# Antibody Fv variants against a NifB/NifX family protein

The binder covered a surface of helices and flanking loops on its target, a NifB/NifX family molybdenum-iron cluster-binding protein from unclassified Theionarchaea. All structures and changes in binding described here were predicted, not measured.

Target sequence: MKIGIPATGETLEAVIDPRFGRCKFFVIVDTDTMEVRAVSNSGGKAGEGAGIQAAQTLANEDVQAVIGANFGPNAFMTLKYANIKVYNGEGTVLQVIEQFKKGELQEMKGSNVPKKAGQFTR

Starting Fv: VH: EVQLVQSGAEVKKPGSSVKVSCKASGYTFISYGISWVRQAPGQGLEWMGEILLYFDVAYYAQKFQGRVTITADESTSTAYMELSSLRSEDTAVYYCARPDDDPRSLEYWGQGTLVTVSS VL: NFMLTQPHSVSESPGKTVTISCTRSSGSIRSKYVQWYQQRPGSAPTTVIYRNTERPSGVPDRFSGSIDSSSNSASLTISGLKTEDEADYYCQSGGRNMFNLVFGGGTKLTVL

Numbering is sequential along each chain, and binder residues are marked heavy or light. At the centre of the site, the target helix beginning at Pro73 met CDR-H2, CDR-H3 and CDR-L3. The target loop around Glu48 met CDR-H1, and the stretch from target Ser111 to Ala117 ran alongside CDR-H2 and CDR-L3. Each variant was made from the best design so far, called the parent.

(1) Once heavy Ser31 to Asn, heavy Gly33 to Leu, heavy Asp102 to Lys and light Glu54 to Val were introduced, the Fv became a weaker binder in the prediction. The original heavy residues had only grazed the target, around Glu48, Asn70 and Asn74. The Fv now sat differently, with heavy Asn31 against target Lys80, heavy Leu33 against target Tyr81 and heavy Lys102 just reaching target Asn83. Light position 54 made no lasting contact in either design. The parent was kept.

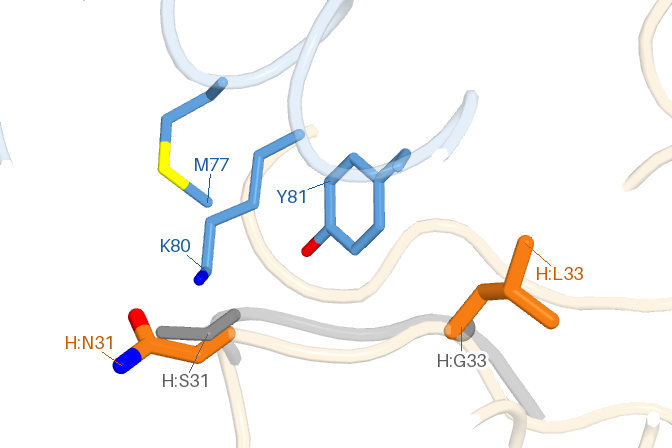
Heavy Ser31 to Asn and Gly33 to Leu, with the old binder laid onto the new pose, old side chains in gray, new ones in orange and target Met77, Lys80 and Tyr81 in blue. In every panel, a dashed line is a polar contact in that particular model; a bond that most other predictions lack is treated as absent in the text.

(2) Where heavy Gly33 to Leu was made alone, predicted affinity fell sharply. The glycine had lain just within reach of target Asn74, and with leucine there the Fv could not be placed reliably. A bulky side chain probably did not fit the original arrangement, which would also account for the altered pose of variant 1. The swap was dropped.

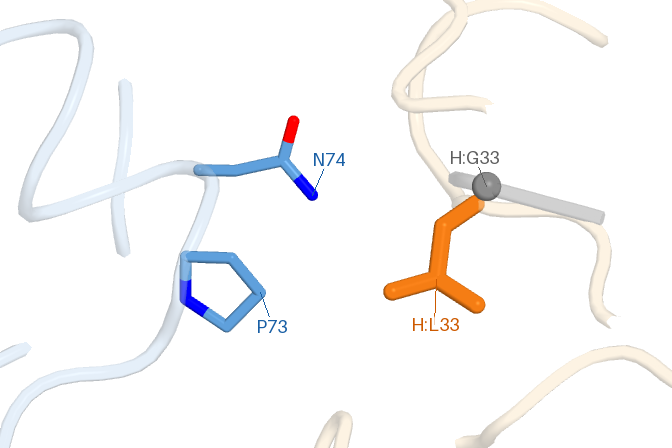
Heavy Gly33 to Leu, laid onto the parent's pose beside target Pro73 and Asn74.

(3) Computed binding strength for the variant with heavy Glu50 to Tyr and heavy Asp56 to Tyr was far lower than for the parent. Heavy Asp56 had formed a salt bridge with target Lys116 and a backbone hydrogen bond with target Ala117, while heavy Glu50 had skimmed target Pro73. No dependable pose emerged. Losing the charge pair or accommodating the large rings could have been responsible, and neither swap was kept.

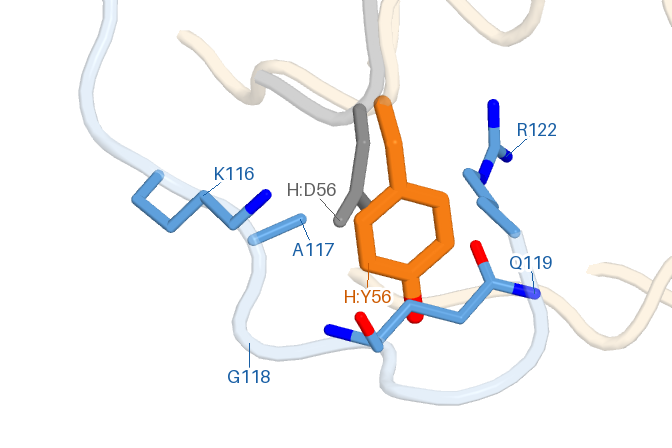
Heavy Asp56 to Tyr, laid onto the parent's pose near target Lys116, Ala117 and Arg122.

(4) In CDR-H3 and CDR-L1, heavy Arg104 to Asp and light Lys32 to Gly strengthened modelled binding to the target. The arginine had rested against target Pro73, whereas the aspartate had no consistent partner. The lysine had made no lasting contact, and the glycine brushed target Asn70. The pose shifted, giving salt bridges from heavy Glu74 to target Arg122 and from heavy Asp101 to target Arg22, at the cost of CDR-H2 backbone hydrogen bonds to target Lys115 and Ala117. The gain may have come from this repositioning, though neither swap could be credited separately. This variant became the parent.

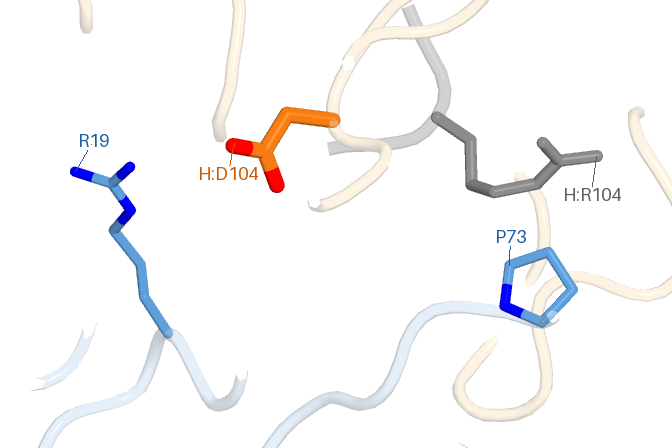
Heavy Arg104 to Asp, with target Arg19 and Pro73.

(5) Relative to the parent, heavy Ser31 to Tyr with heavy Tyr59 to His was predicted to bind worse. Heavy Tyr31 lay against target Glu48, Gly49 and Ile52, where serine had made only glancing contact. Heavy His59 exchanged the tyrosine's packing against target Pro114 for a hydrogen bond to target Ser111. Heavy Val57 also left target Pro114, and light Phe99 moved from target Asn112 to Gly110 and Ser111. Disturbance along this loop perhaps outweighed the added packing, and the parent stood.

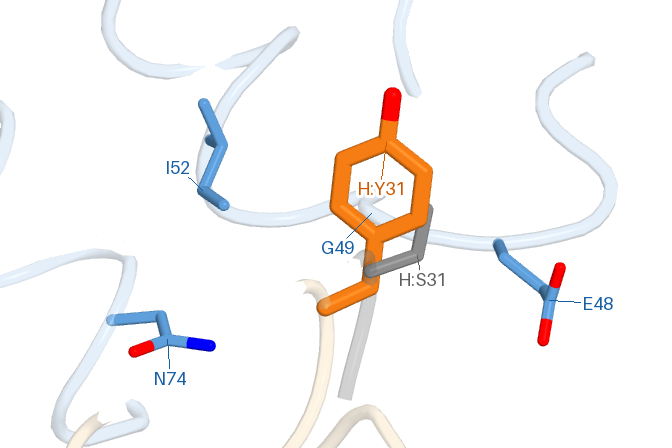
Heavy Ser31 to Tyr, with target Glu48, Gly49, Ile52 and Asn74.

(6) Once light Met98 to Thr was introduced, the Fv became a tighter binder in the model. Methionine had leaned on target Pro73, but the shorter, polar threonine settled against target Asn112. Heavy Tyr59 moved from target Pro114 to Asn112 and Val113, and light Asn97 gained a hydrogen bond to the backbone of target Lys109. A close approach between the positive charges of light Arg51 and target Arg19 also disappeared, although light Phe99 lost target Met77. Threonine plausibly let CDR-L3 fit the target loop more closely, and it was carried forward.

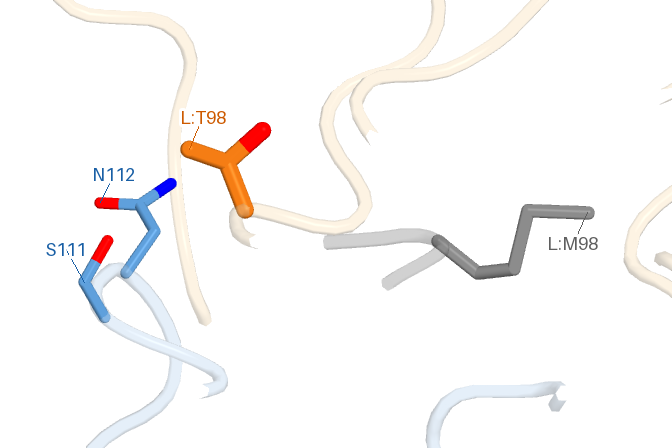
Light Met98 to Thr near target Ser111 and Asn112, with the old binder laid onto the new pose.

(7) Where heavy Leu52 to Tyr, heavy Asp101 to Thr, light Asn97 to Gln and light Phe99 to Ile were made, expected affinity dropped steeply. Heavy Leu52 had touched target Pro73, and heavy Asp101 had paired with target Arg22. Light Asn97 had hydrogen-bonded along the target backbone from Lys109 to Ser111, while light Phe99 had covered target Gly72, Pro73, Phe76 and Met108. With all of these altered, the model found no convincing placement, so the loss could not be assigned to one swap. None was retained.

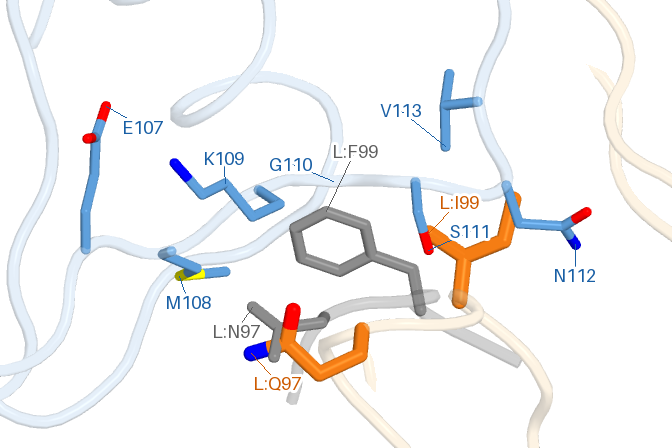
Light Asn97 to Gln and Phe99 to Ile, laid onto the parent's pose along target Glu107 through Val113.

(8) Predicted binding strength for the variant combining heavy Tyr54 to Arg, light Gly94 to Tyr, light Arg96 to Lys and light Asn100 to Tyr was much lower than for the parent. Heavy Tyr54 had engaged target Ile52, Gln56, Phe120 and Arg122, of which arginine kept only Ile52. Light Lys96 and Tyr100 still touched target Asn88 and Asn112, respectively, but without the earlier hydrogen bonds, and light Tyr94 scarcely reached target Asn70. Lost aromatic packing, lost hydrogen bonds and a positive charge near target Arg122 may all have contributed. The parent was unchanged.

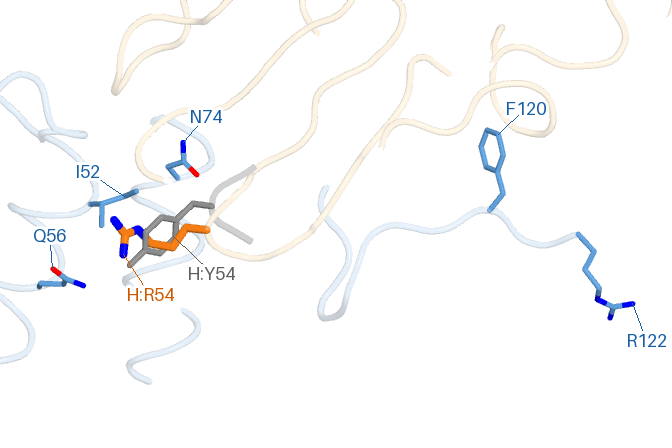
Heavy Tyr54 to Arg, with target Ile52, Gln56, Phe120 and Arg122.

(9) Across CDR-H2, CDR-H3 and CDR-L3, heavy Val57 to Ile, heavy Pro99 to Val, heavy Asp104 to Arg and light Gly95 to Asp strengthened predicted binding. The larger isoleucine pressed against target Pro114, which valine had only grazed. The restored arginine touched target Pro73, as the aspartate had come to do in the parent. Heavy position 99 and light position 95 had no persistent contacts before or after. Meanwhile, heavy Asp101 left target Arg22, Gly49 and Ala50 to meet target Gly72 and hydrogen-bond to Asn74. Closer packing or a reseated CDR-H3 could explain the gain, and all four swaps passed into the new parent.

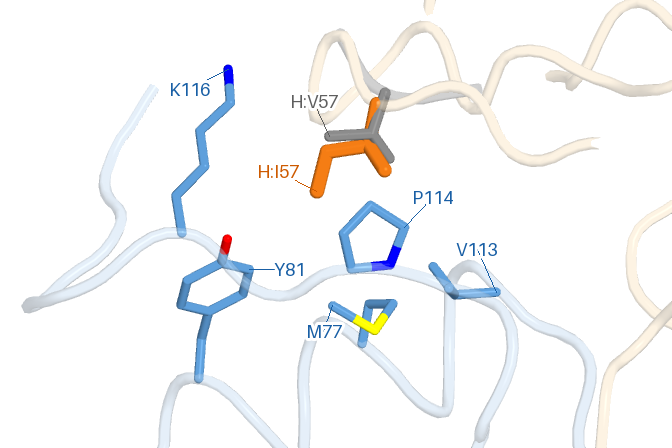
Heavy Val57 to Ile, with target Val113, Pro114 and Lys116.

(10) Relative to the parent, heavy Ala58 to Thr with light Arg96 to Val was expected to bind far worse. The long arginine had reached target Asn88, whereas valine only brushed target Met108. Heavy Thr58 lost the alanine's faint contact with target Pro114. Heavy Tyr59 and Tyr60 also lost contacts with target Asn112, and light Asn97 its backbone bond to target Gly110, suggesting a looser hold on that whole loop. Both swaps were discarded.

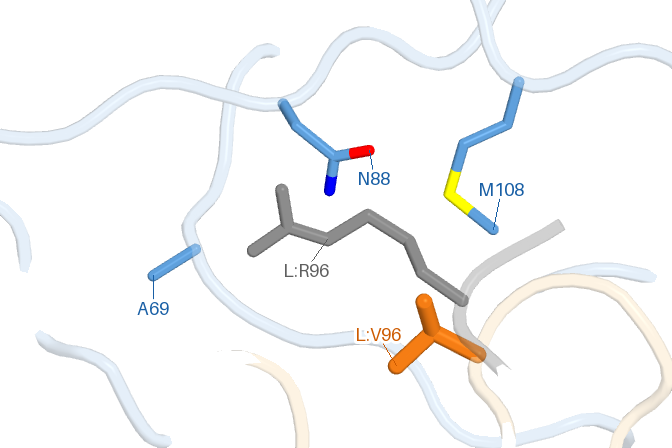
Light Arg96 to Val, with target Ala69, Asn88 and Met108.

(11) Once heavy Phe55 to Glu was introduced, the Fv was computed to be a much weaker binder. The ring had nestled among target Asn74, Met77, Thr78, Tyr81 and Phe120, and the variant had no well-defined pose. This largely nonpolar patch probably could not compensate a carboxylate for the loss of its surrounding water. Phenylalanine stayed.

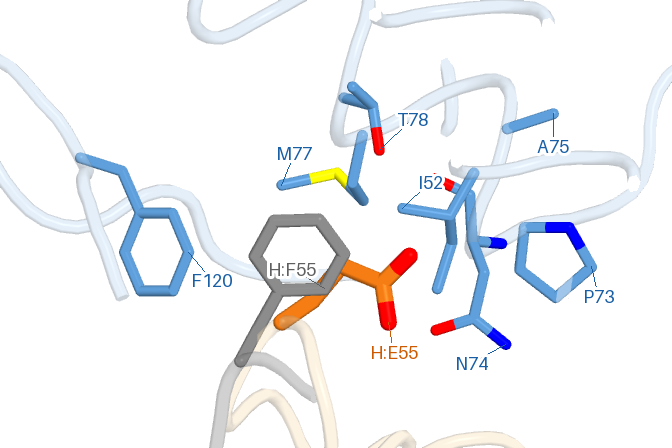
Heavy Phe55 to Glu, laid onto the parent's pose among target Asn74, Met77, Thr78 and Phe120.

(12) Where heavy Arg104 to Gln was made, predicted affinity was essentially preserved. Glutamine lay against target Pro73 as arginine had, and heavy Ile57 picked up a contact with target Tyr81. The proline contact apparently did not require a positive charge. With no clear gain, the parent was retained.

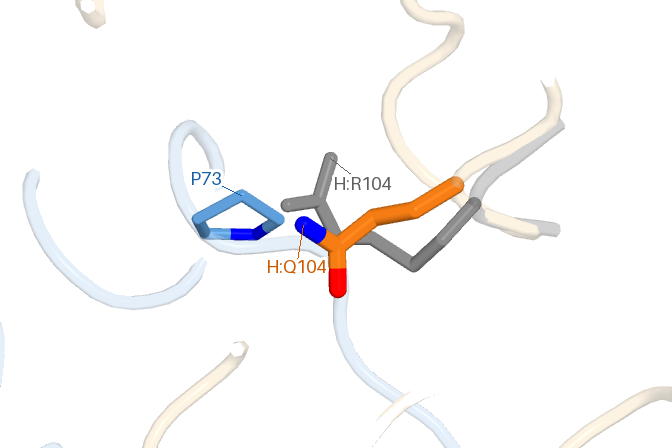
Heavy Arg104 to Gln beside target Pro73.

(13) Modelled binding strength for the variant with heavy Ile57 to Val and heavy Arg104 to Gln seemed level with the parent. Valine maintained the contact with target Pro114, and glutamine that with target Pro73. Read alongside variant 12, this suggested that the extra carbon of isoleucine mattered little and was unlikely by itself to explain variant 9. The parent again stood.

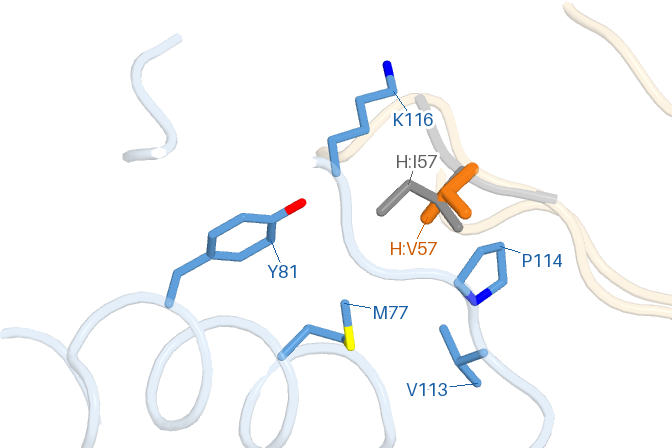
Heavy Ile57 to Val, with target Met77, Tyr81 and Pro114.

(14) In CDR-H3, CDR-L1 and CDR-L3, heavy Asp101 to Thr, heavy Arg104 to Tyr, light Tyr33 to Ser and light Arg96 to His greatly weakened computed binding. Heavy Asp101 had hydrogen-bonded to the backbone of target Asn74 and Ala75, at the start of a helix, where free amide groups suit a carboxylate. The other three residues had contacted target Pro73, Asn70 and Asn88, respectively. The variant could not be positioned with any certainty and was set aside. It shared heavy Asp101 to Thr with variant 7, but neither isolated that swap.

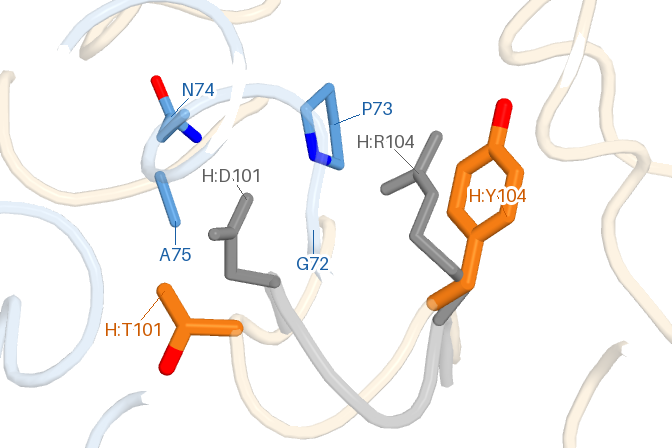
Heavy Asp101 to Thr and Arg104 to Tyr, laid onto the parent's pose beside target Gly72 through Ala75.

(15) Relative to the parent, heavy Phe55 to His with light Arg96 to Ser was predicted to bind much worse. Histidine kept the helix contacts and added hydrogen bonds to target Asn74 and Thr78, but lost target Phe120. Serine gave up target Asn88 and only skimmed Met108. Heavy Tyr54 also came away from target Phe120 and Arg122, although CDR-H2 gained contacts with target Lys115 and Ala117. The more polar ring, the shortened light side chain or both may have caused the loss, and neither was kept.

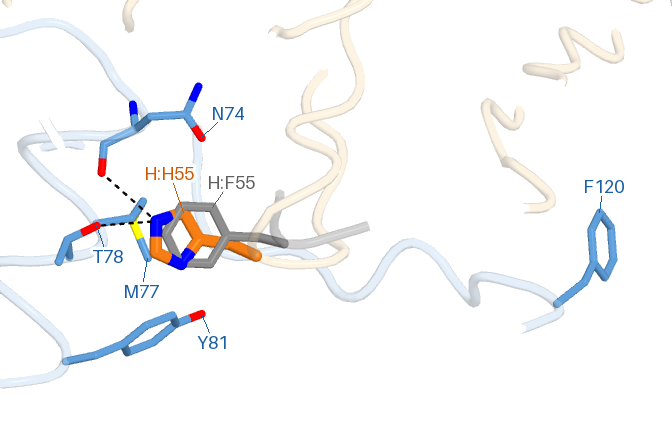
Heavy Phe55 to His, with target Asn74, Met77, Thr78, Tyr81 and Phe120.

The best design overall was variant 9, which had a confidently modelled interface and was predicted to bind far better than the start. It carried heavy Val57 to Ile, heavy Pro99 to Val, light Lys32 to Gly, light Gly95 to Asp and light Met98 to Thr, with heavy position 104 back at arginine.

Final Fv: VH: EVQLVQSGAEVKKPGSSVKVSCKASGYTFISYGISWVRQAPGQGLEWMGEILLYFDIAYYAQKFQGRVTITADESTSTAYMELSSLRSEDTAVYYCARVDDDPRSLEYWGQGTLVTVSS VL: NFMLTQPHSVSESPGKTVTISCTRSSGSIRSGYVQWYQQRPGSAPTTVIYRNTERPSGVPDRFSGSIDSSSNSASLTISGLKTEDEADYYCQSGDRNTFNLVFGGGTKLTVL

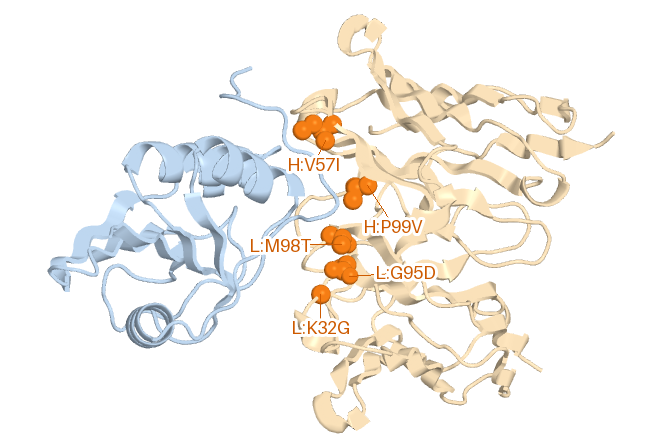
The whole final complex, with the target in pale blue, the binder in pale orange and side chains that differ from the start as orange spheres.

For this target, the predictions favored a nonpolar aromatic ring at heavy position 55, against target Met77, Tyr81 and Phe120, and glycine over leucine at heavy position 33, near target Asn74. They preferred threonine to methionine at light position 98, beside target Asn112. Combined swaps gave less direct support for heavy Tyr54 against target Ile52 and Phe120, heavy Asp101 at the start of the central helix, light Phe99 over target Pro73 and Phe76, and the long light Arg96 reaching target Asn88. Heavy position 57 accepted valine or isoleucine, and heavy position 104 arginine or glutamine. The predictions disfavored bulk at heavy position 33, a negative charge at heavy position 55, and combinations that loosened the hold on the target loop from Gly110 to Pro114, even when new contacts appeared elsewhere.